Biochemist: The target is the flagellar biosynthesis repressor FlbT from Alphaproteobacteria: MHSETQSVAIEPGRTFIINGAVVKIDDNGSSLKLDSTASLLTEDHILTEEQATTPAKRIYLMLLSMHINPGAYRTYYIPFMDRMIEFLRGCEIREVRQGLMTILKCVESGRYSEALEACRALMLFESNILQDGAVAQ

The starting nanobody, numbered sequentially along its chain, is: QVQLQESGGGLVQAGGSLRLSCAGSGRLTSDYHVAWFRQAPGKEREFVSSIRMKSSVKVYRDSVKGRFTIARDNAANAVYLQMNSLKPEDTAVYYCAALDLDEYDLYWGQGTQVTVSS

The predicted pose of the binder on its target:
């Protein structure tokens, strides 16, 4: 098996998650080298509670919390299931339902990087639906 | 096509017990969850407990842990929720759901009312 080395330019004060660890870049702007198999989340992919304003974003927040805090799985799994069910009950769109079930399968397999990726796709789809609904008015 | 039917709800005094059953018809794959959710008047539906049928791993909401027990009865093709030390706060319609992880499908029951009087 072969892996490629990659370089990521690091901006001062930015936060990353690498293989589930939260890493903050100091004010001097250090750079990191990453194995291509490393799991990387940039600040644009890290959501705060204040930013979690839609059903998909609230699910994303729970997934991020489980990814960062593996020892606190149960603490975040229950609110994750609550948010999942709210969304599944409220939406009959096949793509949304399949996305939610894919996310659940990833969570049940401990594949949190994949769960987060699937949820970002769901958030994009959700944004398009909301934008289309607003335009149709 | 999978159909689920809850039973066992009713009226009970605080401190009492009820056993809910979720019986299924149709065929699920080997990797699925059976989960119980509940919805009190004016509130959102909330997760209560689940069992992953493949591994028998069980999860409980903190407010019911130690009072509720989820288990399967493979001979009856059913999952039950034993509810002990019931409180008025447990009053809700209880729903079972089957989440088929291989087929990415979700099935719901019709719900059964549980009412706990003080």
């Amino acid at each position: 098996m072969h892996s490629e080395t990659q370089s990521v330019a690091i901006e001062p004060g930015r936060t990353f998650i690498i293989n589930g660890a939260v890493v903050k870049i100091d004010d001097n702007g250090s750079s990191l080298k990453l194995d291509s198999t490393a799991s990387l989340l940039t600040e644009d992919h890290i959501l705060t509670e204040e930013q979690a304003t839609t059903p998909a974003k609230r699910i994303y927040l729970m997934l991020l919390s489980m990814h960062i805090n593996p020892g606190a799985y149960r603490t975040y799994y229950i609110p994750f299931m609550d948010r999942m069910i709210e969304f599944l009950r409220g939406c009959e769109i096949r793509e949304v339902r399949q996305g939610l079930m894919t996310i659940l399968k990833c969570v049940e397999s401990g594949r949190y990087s994949e769960a987060l990726e699937a949820c970002r796709a769901l958030m994009l789809f959700e944004s398009n639906i909301l934008q289309d609904g607003a335009v149709a008015q | 096509q999978v159909q689920l039917q809850e039973s066992g709800g009713g009226l009970v005094q605080a401190g009492g017990s009820l056993r809910l059953s979720c019986a299924g018809s149709g065929r699920l794959t080997s990797d699925y969850h059976v989960a119980w959710f509940r919805q009190a008047p004016g509130k959102e539906r909330e997760f209560v407990s689940s069992i992953r049928m493949k591994s028998s791993v069980k999860v409980y909401r903190d407010s019911v842990k130690g009072r509720f027990t989820i288990a399967r009865d493979n001979a009856a093709n059913a999952v039950y929720l034993q509810m002990n030390s019931l409180k008025p706060e447990d009053t809700a319609v209880y729903y079972c759901a089957a989440l088929d992880l291989d087929e990415y499908d979700l099935y719901w029951g019709q719900g059964t009312q549980v009412t706990v009087s003080s």

Structural biologist: All structures here are models, and all effects on binding are predicted from them rather than measured.

Biochemist: Does R52N make this a worse binder than the starting design?

Structural biologist: No, it is predicted to bind better, and becomes the baseline. In CDR2, Arg52 hydrogen-bonds to the backbone of target Glu108, whereas Asn52 only grazes that residue. The binder's framework Phe47 also gains contact with target Tyr77. The shorter side chain may let the surfaces settle together.

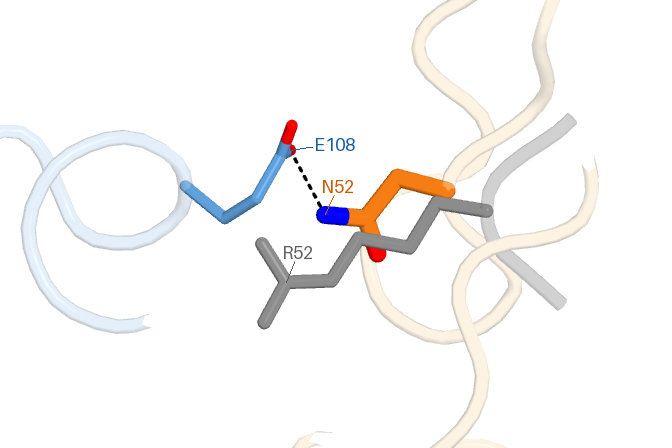
R52N beside target Glu108, with the old side chain gray, the new one orange and target residues blue. Here and below, any dashes link polar atoms that lie close in one sampled model; the text counts only contacts that most of the models share.

Biochemist: Is the L101I mutant a poorer binder than the baseline?

Structural biologist: Yes, poorer in the prediction, so Leu101 stays. This CDR3 leucine rests against target Glu108, while isoleucine lies against Lys105 instead. Both are hydrophobic, so shape probably matters.

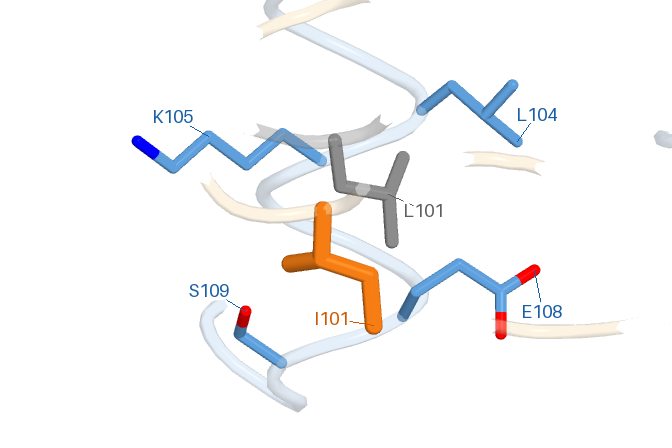
L101I with target Leu104, Lys105, Glu108 and Ser109.

Biochemist: Would ordering L99Y+Y104F give me a better binder?

Structural biologist: No, the expectation is an equivalent one, so neither is kept. In CDR3, Tyr99 retains leucine's contact with target Leu104 and adds packing and a hydrogen bond to Glu108. Phe104 gives up tyrosine's hydrogen bond and packing with target Lys105, settling against Met101 and Thr102. Gains and losses may cancel.

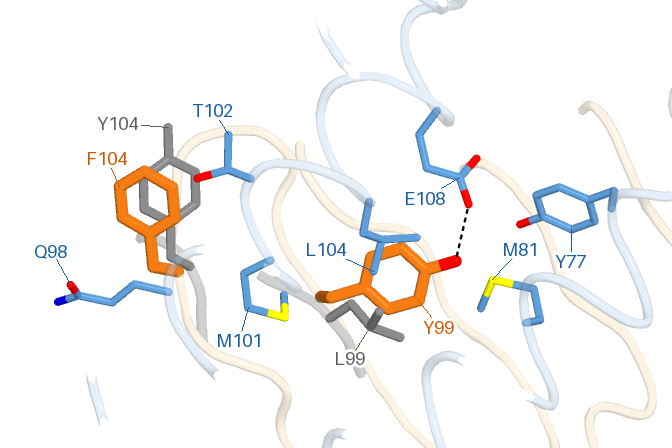
L99Y+Y104F with target residues including Met101, Thr102, Leu104 and Glu108.

Biochemist: What is the net effect of K58D?

Structural biologist: None is predicted, and Lys58 stays. Either side chain at this CDR2 position only brushes target Arg74, which may be why reversing the charge achieves nothing.

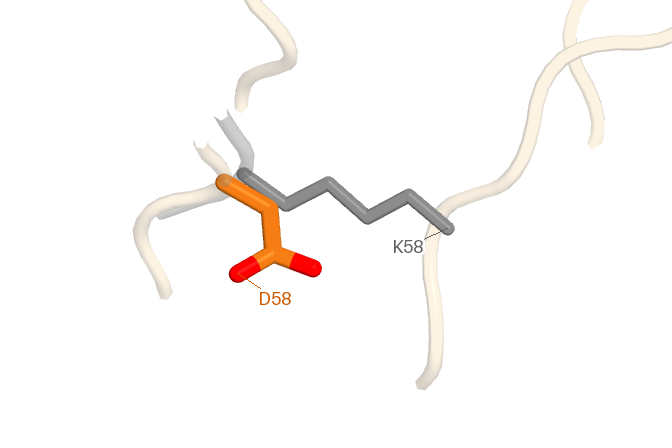
K58D, with no target residue close enough to draw.

Biochemist: Any binding benefit from L99F?

Structural biologist: Yes, a predicted benefit, and it joins the baseline. Leu99 lies against target Leu104, while phenylalanine also reaches Met81, Ile85 and Met101. Its larger, nonpolar ring seems to fill this hydrophobic patch on the helices, whereas tyrosine's hydroxyl was engaged with Glu108. The binder's Asp102 also gains a salt bridge to target Lys105.

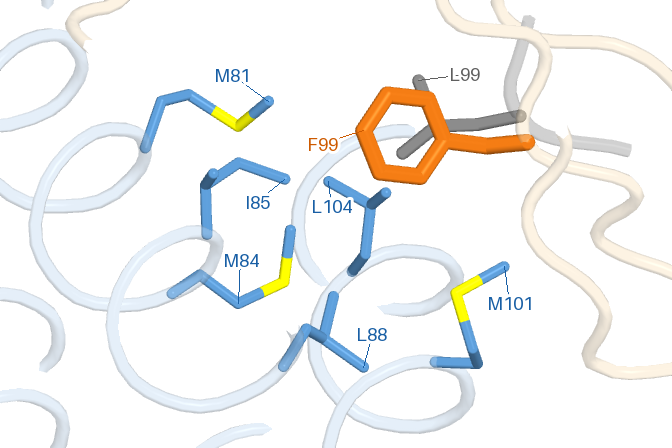
L99F among target Met81, Met84, Ile85, Leu88, Met101 and Leu104.

Biochemist: Does Y104E favor binding or disfavor it?

Structural biologist: Neither, the models suggest, so Tyr104 remains. Tyrosine now lies along target Gln98, Met101 and Thr102. Glutamate hydrogen-bonds to Gln98 and Thr102 and forms a salt bridge with Lys105, but the binder's Asp102 loses its own bridge to that lysine. It looks like an even exchange.

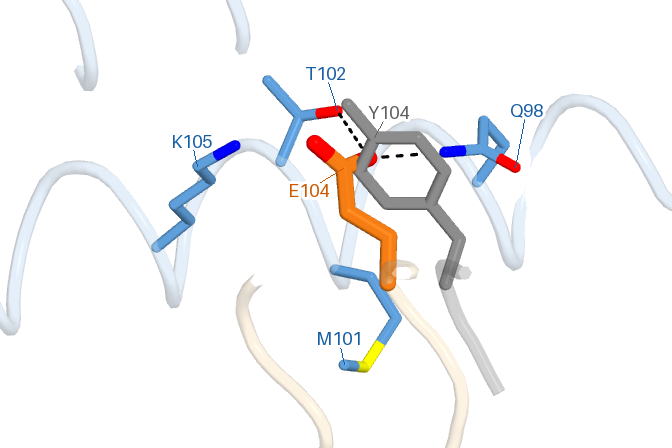
Y104E with target Gln98, Met101, Thr102 and Lys105.

Biochemist: Is binding worse after Y104E+D105G?

Structural biologist: No, computed binding is about the same, and the baseline stands. Here Glu104 contacts target Met101 and Thr102, hydrogen-bonding to the latter. Asp105 in CDR3 only skims target Arg97 and Met101, so glycine has little to give up. The binder also loses Asp102's salt bridge and Trp108's contact with target Arg89, apparently at little cost.

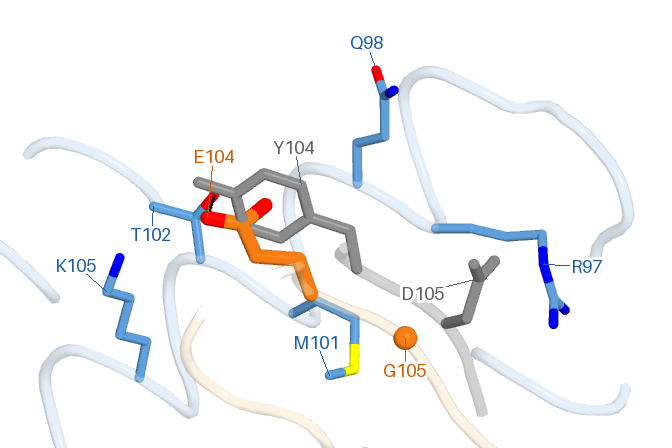
Y104E+D105G with target Arg97, Gln98, Met101, Thr102 and Lys105.

Biochemist: Is the S50Y+L106I mutant a poorer binder?

Structural biologist: Yes, it is predicted to be far poorer, and is dropped. Ser50 in CDR2 hardly reaches target Tyr77, while Tyr50 presses against Glu108 and hydrogen-bonds to it. Meanwhile the binder's His33 loses hydrogen bonds to Tyr77 and Glu108, and Asn52 loses one it makes to Glu108 in the baseline. In CDR3, Ile106 loosens leucine's contact with target Leu88. The bulky tyrosine may displace its neighbors, but either substitution could be responsible.

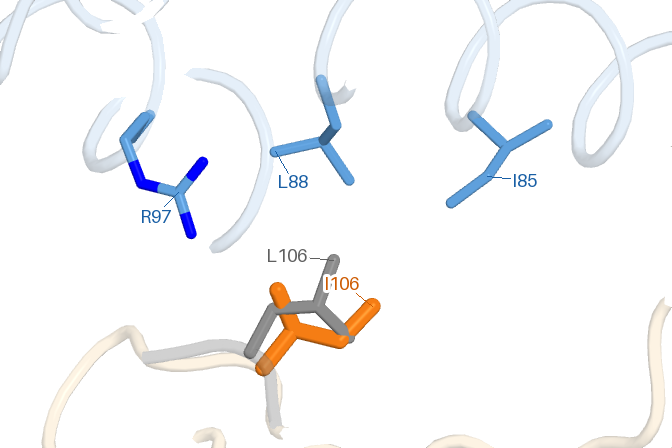
L106I with target Ile85, Leu88 and Arg97.

Biochemist: Would F99L+D100S give me a better binder?

Structural biologist: No, a much worse one by prediction, so both are discarded. Leucine keeps target Met101 and Leu104 but lets go of Met81 and Ile85. Asp100 in CDR3 only grazes target Met101, and serine makes no lasting contact. Losing the ring probably hurts, given the earlier gain from L99F, though D100S may contribute.

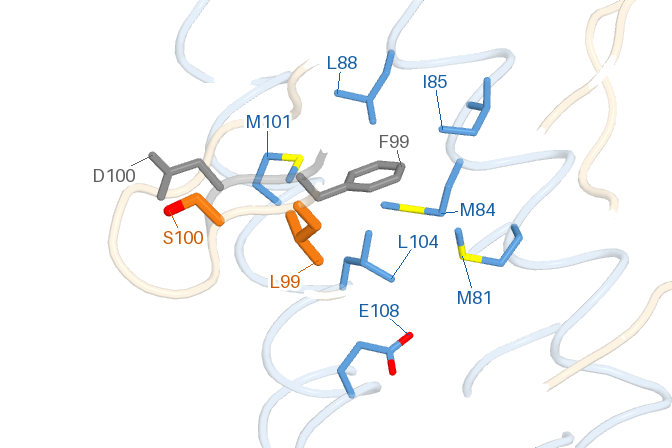
F99L+D100S with target residues including Met81, Ile85, Met101 and Leu104.

Biochemist: What does L101S do to binding overall?

Structural biologist: It brings a predicted net loss, so leucine stays. Leu101 here covers target Leu104 and Lys105, but serine keeps only Lys105. The binder's His33 and Asn52 lose their hydrogen bonds to target Glu108, and Asp102 its salt bridge, although Lys58 gains a backbone hydrogen bond with target Arg74. Together with L101I, this suggests that both leucine's bulk and its shape matter.

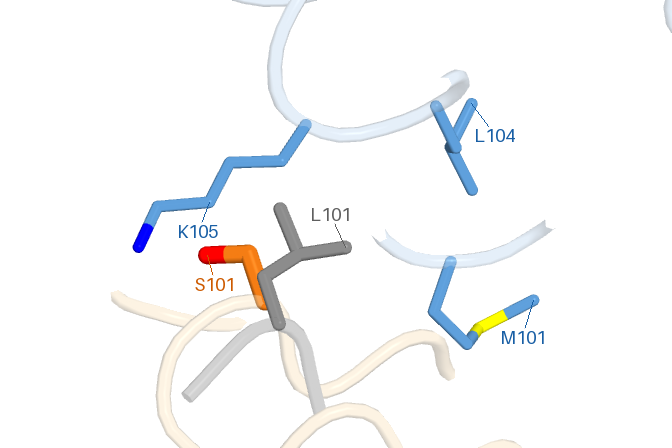
L101S with target Met101, Leu104 and Lys105.

Biochemist: Any benefit from V57Q?

Structural biologist: No benefit or harm is predicted, and Val57 remains. This CDR2 valine has no consistent contact with the target, and the longer glutamine only just reaches target Tyr73.

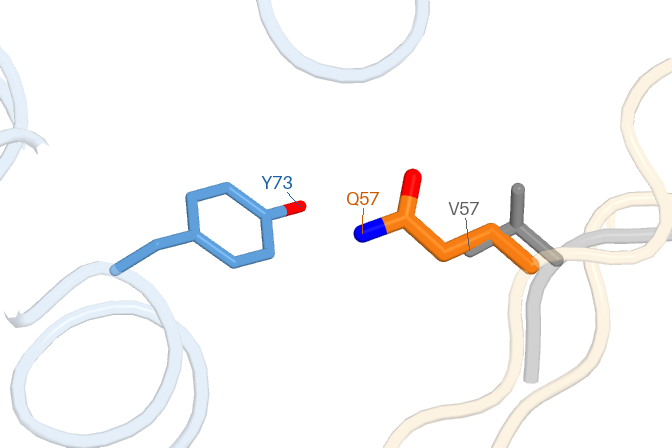
V57Q near target Tyr73.

Biochemist: Does D102I help binding or hinder it?

Structural biologist: Neither, in the models, so Asp102 stays. Isoleucine replaces the salt bridge to target Lys105 with a glancing contact. That bridge seems to be worth little, perhaps because water competes for the charges.

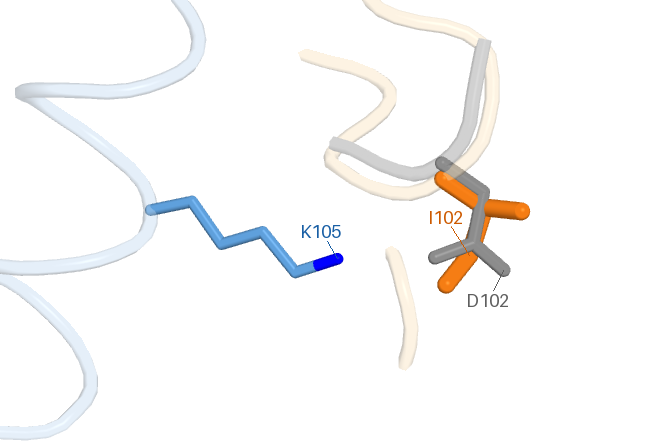
D102I beside target Lys105.

Biochemist: Does H33V+D105E bind worse than the baseline?

Structural biologist: No, it is predicted to bind better, and both are carried forward. In CDR1, valine keeps histidine's packing against target Glu108 but gives up its hydrogen bonds to Tyr77 and Glu108. Glu105, like aspartate, scarcely meets the target. Elsewhere, the binder's Lys58 gains a backbone hydrogen bond with target Arg74, its Lys65 no longer sits near that like charge, and Asp102's bridge goes. A small adjustment in fit may explain the gain, but neither substitution can be credited alone.

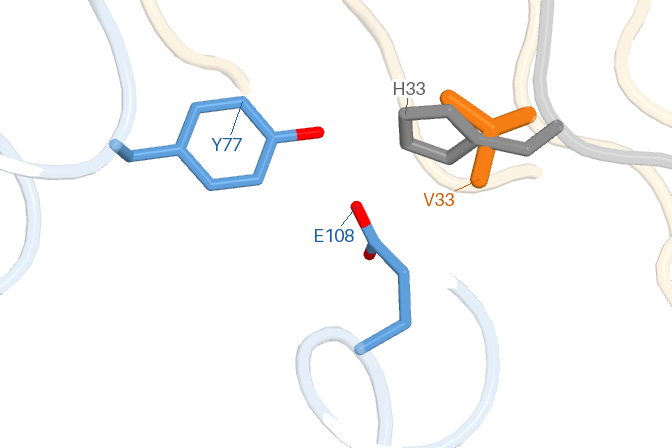
H33V with target Tyr77 and Glu108.

Biochemist: Is the E105G mutant a poorer binder?

Structural biologist: No, it is modelled as equivalent, and Glu105 stays. Both residues only skim target Met101, so this side chain appears dispensable.

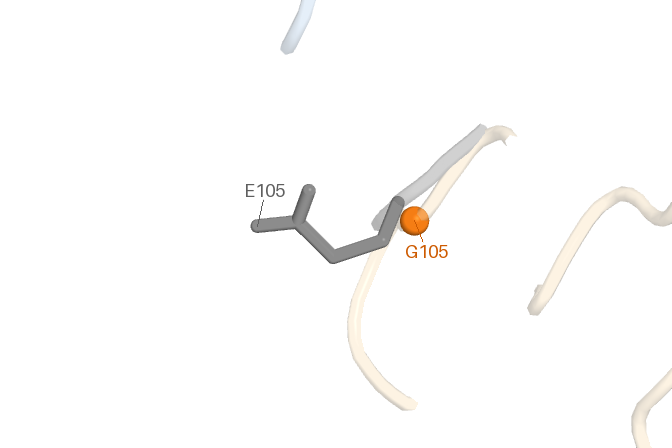
E105G, with no target residue close enough to draw.

Biochemist: Would ordering Y104S get me a better binder?

Structural biologist: No, a comparable one is expected, so Tyr104 is retained. Serine still touches target Met101, as tyrosine does, which suggests the ring adds little.

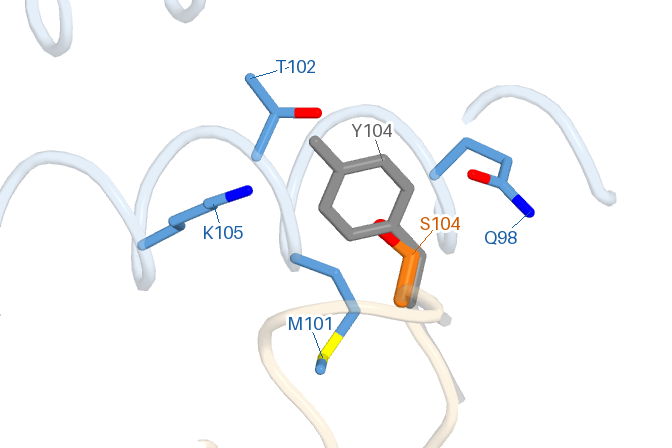
Y104S with target Gln98, Met101, Thr102 and Lys105.

Biochemist: What is the net effect of L106F?

Structural biologist: The prediction shows none, and Leu106 stays. In this baseline, leucine only lightly touches target Ile85, Leu88 and Arg97, while phenylalanine sits firmly against Leu88, Arg97 and Met101. The contacts don't explain why that brings no gain.

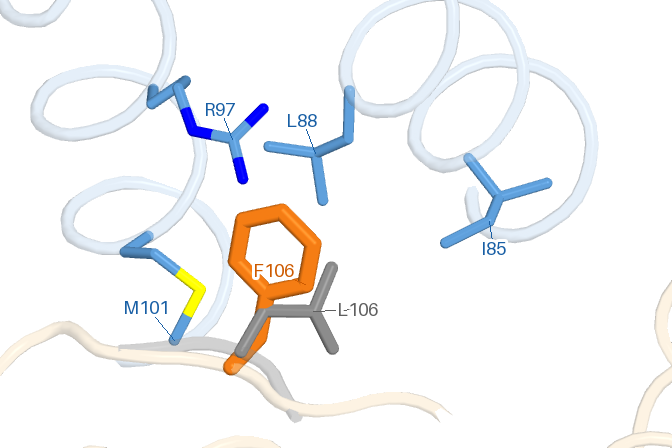
L106F with target Ile85, Leu88, Arg97 and Met101.

Biochemist: Which design is best overall?

Structural biologist: H33V+R52N+L99F+D105E, which has a confidently modelled interface and is predicted to bind far better than the start: QVQLQESGGGLVQAGGSLRLSCAGSGRLTSDYVVAWFRQAPGKEREFVSSINMKSSVKVYRDSVKGRFTIARDNAANAVYLQMNSLKPEDTAVYYCAAFDLDEYELYWGQGTQVTVSS

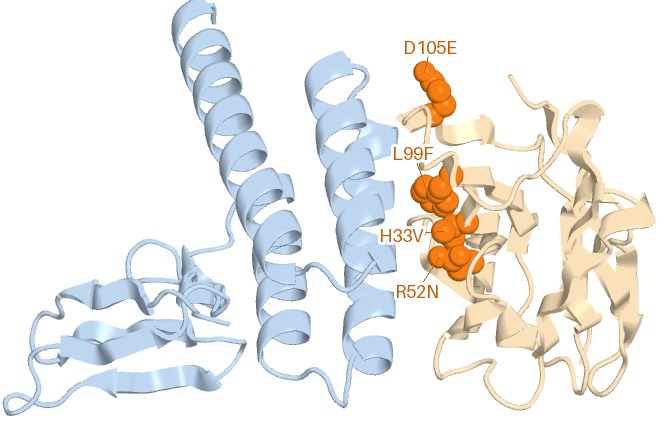
The final complex, with the target pale blue, the binder pale orange and the substituted side chains as orange spheres.

Biochemist: So what does this target want from a binder?

Structural biologist: The predictions favor nonpolar cover for its helical face. In CDR3, that means phenylalanine at 99, against target Met81, Met84, Ile85, Met101 and Leu104, and leucine at 101, against Leu104, Lys105 and Glu108. Beside target Glu108 they favor compact residues: a hydrogen-bonding Asn52, and Val33, which was tested only together with Glu105.

The binder's framework contributes too, though these positions were never varied. Phe47 covers target Tyr77, Ile78 and Met81, Phe37 and Trp108 meet Ile85, and Arg61 forms a salt bridge with Asp82.

Binder positions 57, 58, 102, 104 and 105 tolerate the substitutions tried, and new polar contacts at 104 bring no predicted gain. The models argue against isoleucine or serine at 101, against returning to leucine at 99, and against pairing Tyr50 with Ile106.